# Shaping a nanobody against the antitoxin MqsA

The surface this nanobody covers on *Escherichia coli* MqsA combines strands, one face of a helix, and loops bearing cysteines and glutamates.

Target sequence: MKCPVCHQGEMVSGIKDIPYTFRGRKTVLKGIHGLYCVHCEESIMNKEESDAFMAQVKAFRASVNAETVAPEFIVKVRKKLSLTQKEASEIFGGGVNAFSRYEKGNAQPHPSTIKLLRVLDKHPELLNEIR

Starting nanobody: QVQLVETGGGLVQPGGSLRLSCTASGFESENYSMRWVRQAPGKGLEWLSGISRSGSSTTYADSVKGRFTISRDNAKNTLYLQMNSLQPDDTAVYFCAAGLILFSDGSSVNYGRGYWGQGTQVTVSS

All structures and binding effects here are computed estimates that experiments would have to confirm. Numbering is sequential along each chain and follows no antibody scheme. Each step modifies the template, the best design so far, and is compared with it.

## Step 1: I101F + S104L + R113Y

These CDR3 substitutions are predicted to improve binding and give the new template. The starting nanobody cannot be placed reliably on MqsA, but this one can. Its Phe101 sits against target Met45, Ser50, Phe53 and Met54, a largely hydrophobic patch suited to an aromatic ring. Binder Tyr113 also meets target Met54, and the Leu104 backbone hydrogen-bonds to that of target Met45. The three contributions cannot be separated.

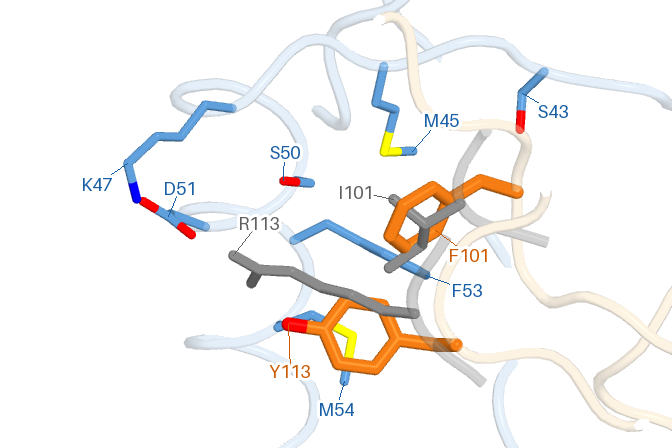
I101F and R113Y beside target Met45, Phe53 and Met54, with old side chains gray, new ones orange and target residues blue. Each close-up shows one of several predicted models, with close polar atoms joined by dashes; the text follows the consensus of the predictions, so the two can differ.

## Step 2: R35L + S52V

Predicted affinity falls. In CDR1, leucine cannot replace the salt bridge from Arg35 to target Glu42. In CDR2, position 52 shifts from target Glu41 to Cys40 and Glu42. Losing the charge pair is a plausible cause, though valine may contribute.

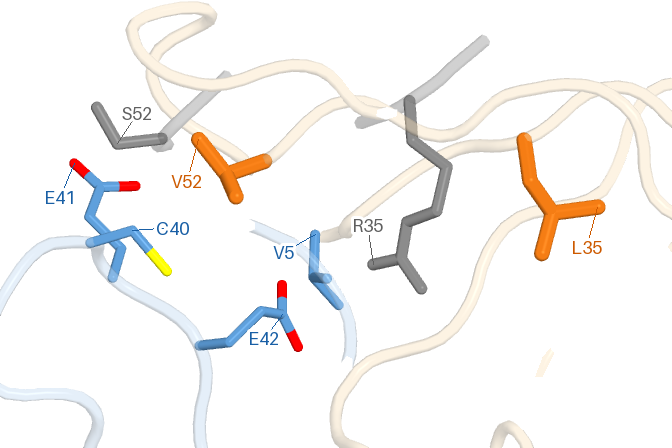
S52V and R35L with target Cys40, Glu41 and Glu42.

## Step 3: E28S + R35N

Computed binding goes down sharply, and no reliable complex emerges. In the template's CDR1, Glu28 lies against target Thr21 and Phe22 and hydrogen-bonds to the target's Arg23 backbone, while Arg35 pairs with target Glu42. Shorter, neutral side chains probably weaken both attachments.

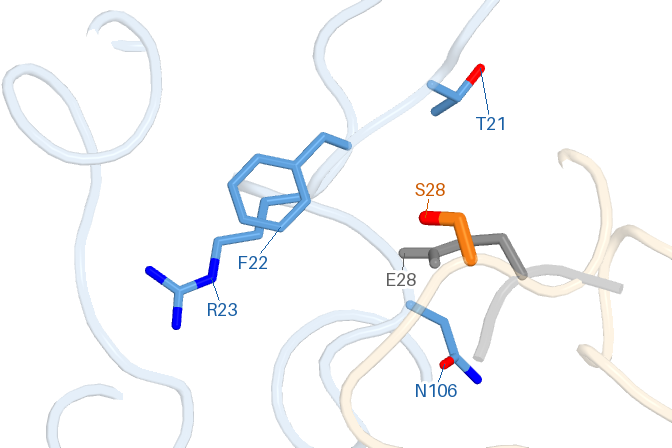
E28S with target Thr21, Phe22 and Arg23.

## Step 4: F101G + L104Y

This pair is predicted to be damaging. Glycine removes the ring covering the target's hydrophobic patch, which is the likelier cost, since binder Tyr104 keeps the backbone bond to target Met45. New hydrogen bonds from binder Tyr113 to target Ser50 do not compensate.

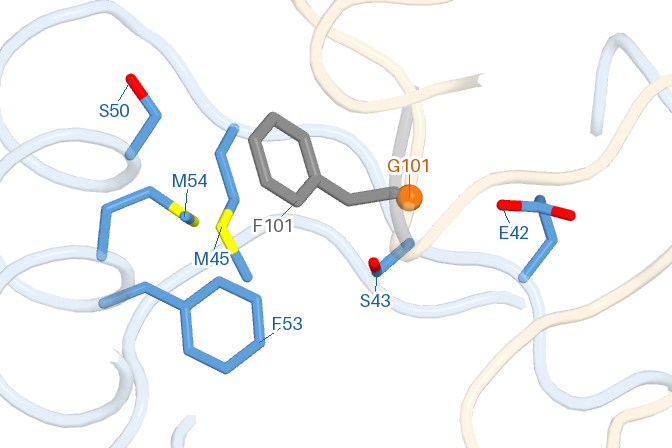
F101G with target Met45, Ser50, Phe53 and Met54.

## Step 5: S33K + L102W

The variant is predicted to bind more weakly. In CDR1, Lys33 hydrogen-bonds to target Ser43, where serine bonded to Glu42. In CDR3, Trp102 retains backbone pairing with target Ser43 and Met45 and bonds to Glu42. However, binder Glu30 and Arg35 lose their salt bridges to target Lys26 and Glu42, suggesting that the added bulk unsettles the interface.

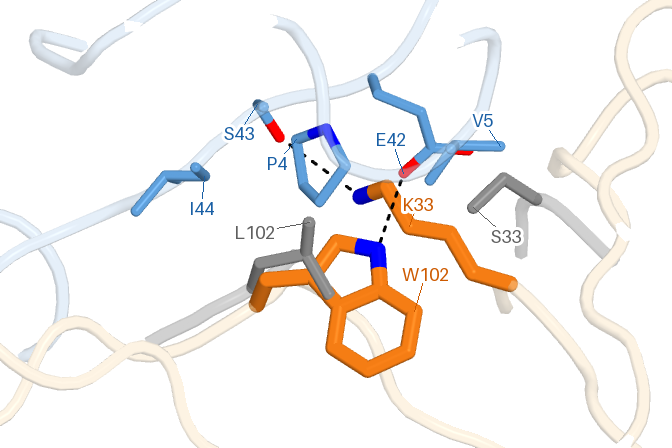
L102W and S33K with target Val5, Glu42 and Ser43.

## Step 6: F101G + F103Y

Together these are predicted to impair binding. Binder Gly101 only grazes target Ser43, while Tyr103 stays against target Asn46 and Lys47 but leaves Ser50. As in step 4, the vacated hydrophobic patch is the probable cause.

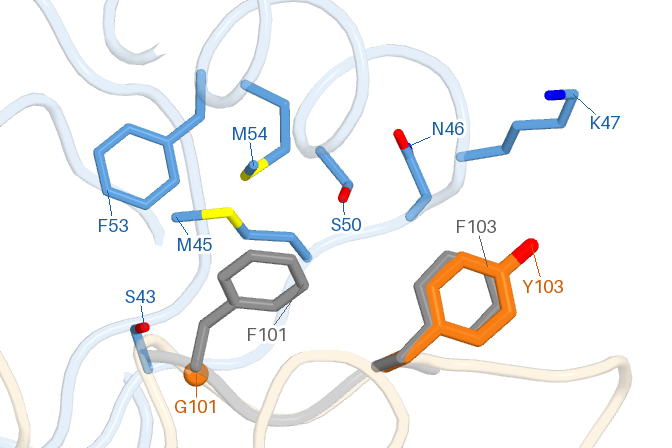
F103Y and F101G with target Asn46, Lys47, Phe53 and Met54.

## Step 7: L102V + F103Y

Both substitutions are predicted to be tolerated, with no gain, so the template stays. Binder Val102 preserves the backbone bonds to target Ser43 and Met45 and the contact with Ile44. Binder Tyr103 leaves target Asn46, Lys47 and Ser50, so that packing is either dispensable or offset by new contacts elsewhere.

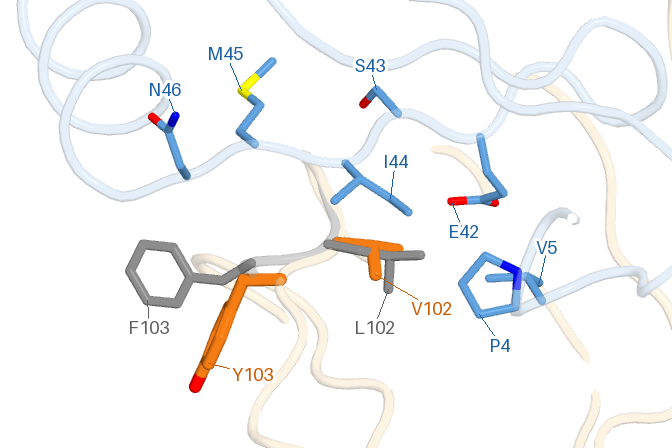
L102V and F103Y with target Ser43, Ile44 and Met45.

## Step 8: R53W + L104Y + V109K

Computed binding goes down, and the nanobody's placement becomes uncertain. In the template, Arg53 of CDR2 and Leu104 bond through their backbones to target Glu41 and Met45 respectively, while Val109 of CDR3 only brushes MqsA. These contacts do not reveal which substitution is responsible.

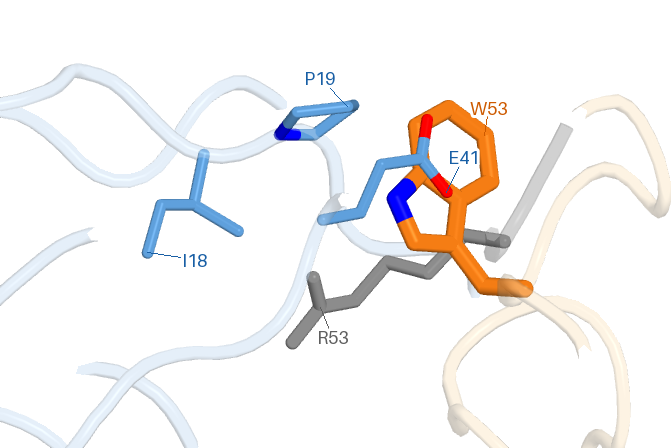
R53W with target Ile18, Pro19 and Glu41.

## Step 9: S52K + F101L

Predicted affinity falls steeply, leaving no dependable model of the complex. Leucine is hydrophobic but may cover the patch around target Phe53 less well than a flat ring. Lysine could complement target Glu41 in charge, yet may be too long for the space binder Ser52 occupies. Either could explain the loss.

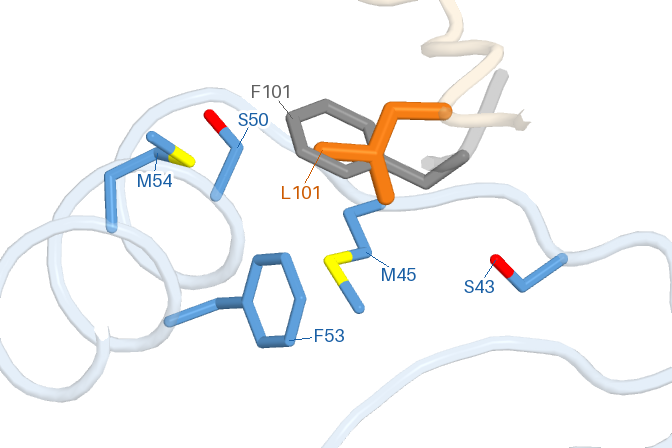
F101L with target Met45, Phe53 and Met54.

## Step 10: S57I + F103S + Y113L

Computed binding is essentially unchanged, and the template is kept. In CDR2, Ile57 rests on target Cys40 and Glu41, where serine made little contact. Meanwhile, binder Ser103 gives up target Asn46, Lys47 and Ser50, and Leu113 loses target Met54. Gains and losses may cancel.

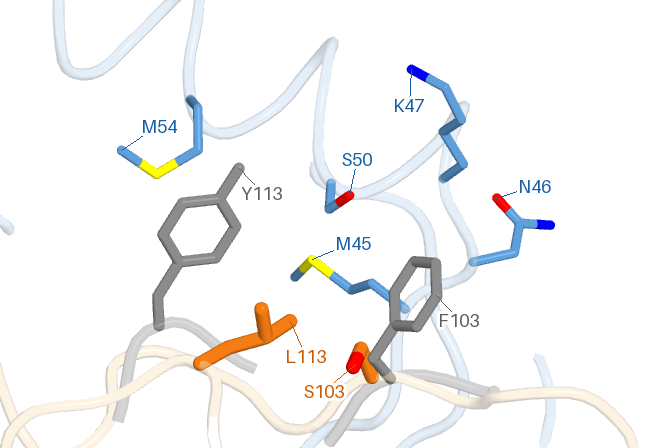
F103S and Y113L with target Asn46, Lys47, Ser50 and Met54.

## Step 11: S56R + S57Y

This CDR2 pair is predicted to be advantageous and is carried forward. Binder Tyr57 lays its ring against target Cys40 and Glu41, offering more surface than serine. Binder Arg56 has no lasting contact, though its charge might suit this acidic region from a distance. The packing is the more visible explanation, but neither substitution is tested alone.

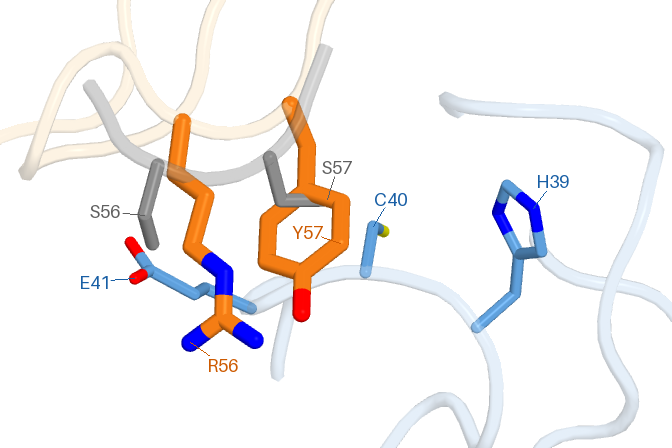
S57Y and S56R with target His39, Cys40 and Glu41.

## Step 12: E28D + F103I

Predicted affinity holds about level, and neither substitution is adopted. Binder Asp28 keeps the contact with target Thr21 and the bond to the Arg23 backbone, so a shorter acid seems adequate. Binder Ile103 only skims target Met45, and Leu104 loses its backbone bond there, perhaps balanced by new packing on target Met1 and Pro4.

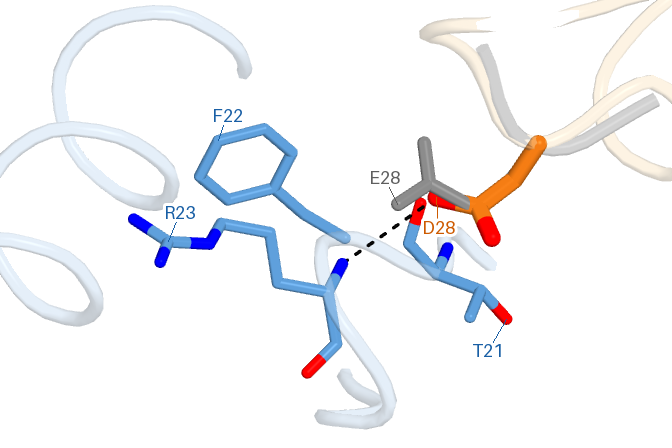
E28D with target Thr21, Phe22 and Arg23.

## Step 13: R35V + R53H

Replacing these arginines is predicted to impair binding. Binder Val35 cannot form the salt bridge to target Glu42. Binder His53 still hydrogen-bonds to target Glu41, and Arg56 gains a salt bridge to it, but removing positive charge beside the acidic loop probably costs more.

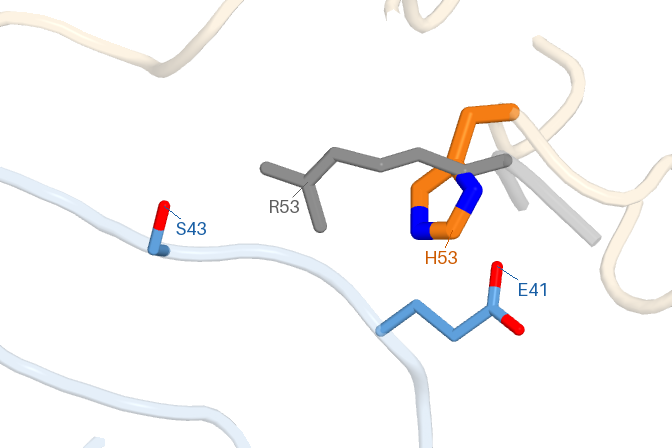
R53H with target Glu41 and Ser43.

## Step 14: S52Y + T59K

The nanobody is predicted to bind more weakly. Its Tyr52 spreads over target Val5, Cys40, Glu41 and Glu42, and Lys59, also in CDR2, meets target Val5 and Cys6. Yet the hydrogen bonds from binder Ser52 and Ser33 to the target glutamates vanish, as does a backbone bond from binder Arg53. Extra packing appears a poor exchange for them.

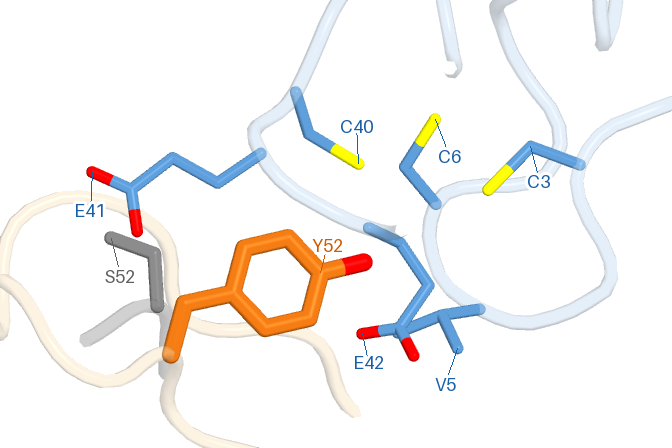
S52Y with target Val5, Cys40, Glu41 and Glu42.

## Step 15: F103Y + Y113E

Predicted affinity rises slightly, making this the template. Binder Glu113 touches target Met54 as tyrosine did, and Val109 gains target Pro4. However, binder Tyr103 makes only glancing contact, and Leu104 loses its backbone bond to target Met45. The contacts do not clearly explain the small gain.

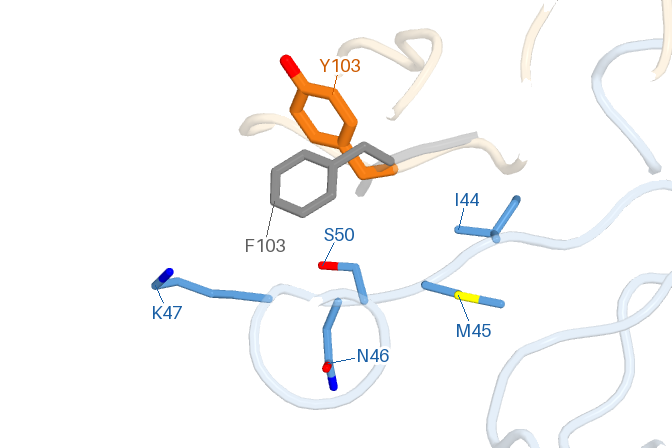
F103Y with target Met45, Asn46, Lys47 and Ser50.

## Step 16: Y57S + L102I

The pair is predicted to be tolerated, and the template stands. Binder Ser57 touches target Cys6 and Cys40 but not Glu41. Binder Ile102 keeps the strand pairing and adds target Pro4 and Glu42 to its contacts. This may offset losing the ring, or Tyr57 may matter less than step 11 suggests.

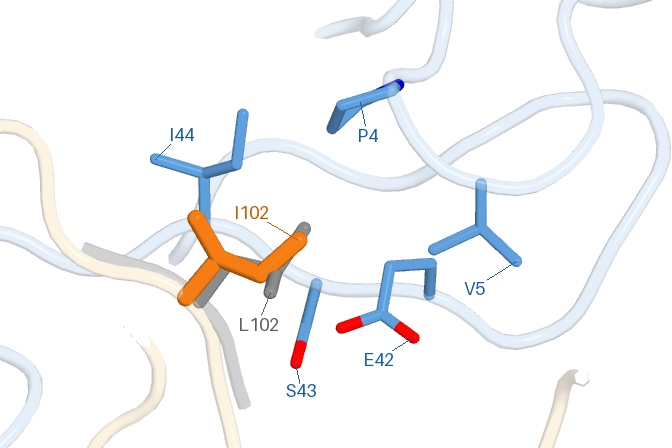
L102I with target Pro4, Glu42, Ser43 and Ile44.

## Step 17: S54K + T59N

These CDR2 substitutions are predicted to be damaging. Binder Lys54 keeps a backbone bond to target Glu41 but loses serine's side-chain bond, and forms no salt bridge in return. Binder Asn59 engages target His7 in place of Cys6. Binder Ser52 and Tyr57 also stop packing against target Glu41, suggesting a looser hold on that residue.

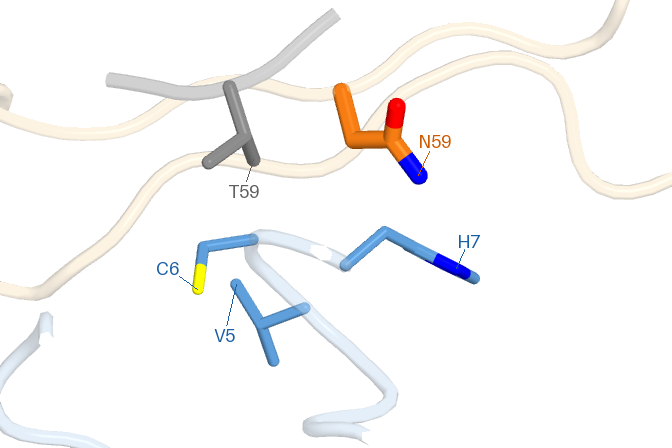
T59N with target Val5, Cys6 and His7.

## Step 18: G99H

Computed binding goes up, and the substitution is kept. Glycine at this CDR3 position has no stable contact, whereas histidine hydrogen-bonds to target Glu42. Binder Tyr103 also settles against target Asn46 and Lys47, and Leu102 reaches target Pro4. The gain belongs to this one substitution, probably through the new bond and perhaps a less flexible loop.

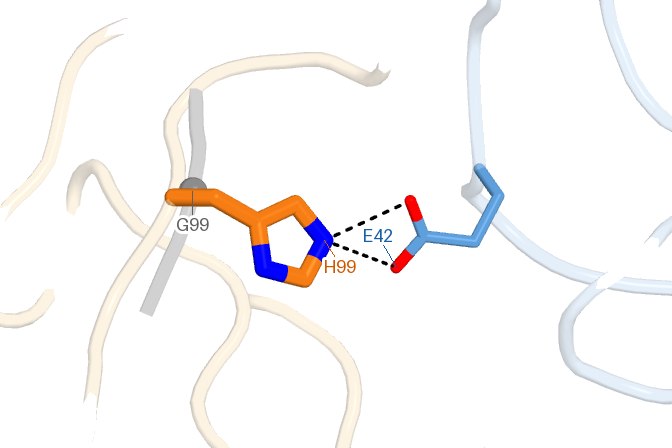
G99H with target Glu42.

## The combined design: S56R + S57Y + G99H + I101F + F103Y + S104L + R113E

The template from step 18 is the best overall and is predicted to bind far more tightly than the starting nanobody.

Final sequence: QVQLVETGGGLVQPGGSLRLSCTASGFESENYSMRWVRQAPGKGLEWLSGISRSGRYTTYADSVKGRFTISRDNAKNTLYLQMNSLQPDDTAVYFCAAHLFLYLDGSSVNYGEGYWGQGTQVTVSS

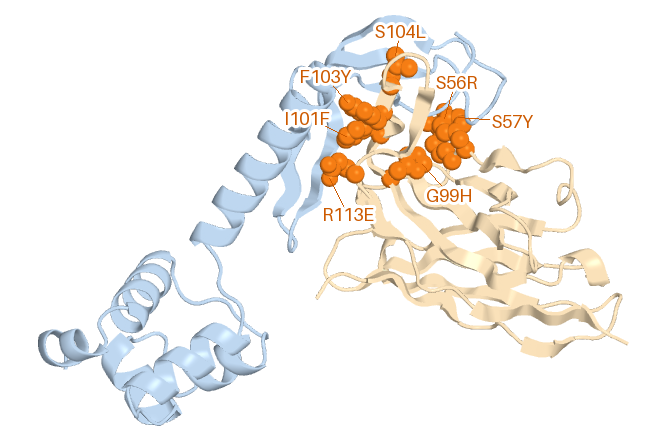
The final complex, with MqsA pale blue, the nanobody pale orange and side chains that differ from the start as orange spheres.

The predictions favor a CDR3 that places an aromatic Phe101 on target Met45, Phe53 and Met54 and pairs its backbone with target Ser43 and Met45. At binder position 102, leucine, valine and isoleucine all serve, while positions 103 and 113 accept varied chemistry.

Around target Glu41 and Glu42, they favor hydrogen-bond donors on the binder: small serines at 33, 52 and 54, and histidine at 99. Binder Arg35 is worth keeping because every variant replacing it fares worse, although its salt bridge is not among the final contacts. Acidic binder residues at 28 and 30 suit the target's Arg23 backbone and Lys26.

The changes to avoid are removing the ring at binder position 101, replacing the arginines at 35 or 53, and putting long or bulky side chains at 33, 52 or 54, even lysines that seem to match the target's charge. These cautions are inferred from combined substitutions, so the predicted cost of each alone remains uncertain.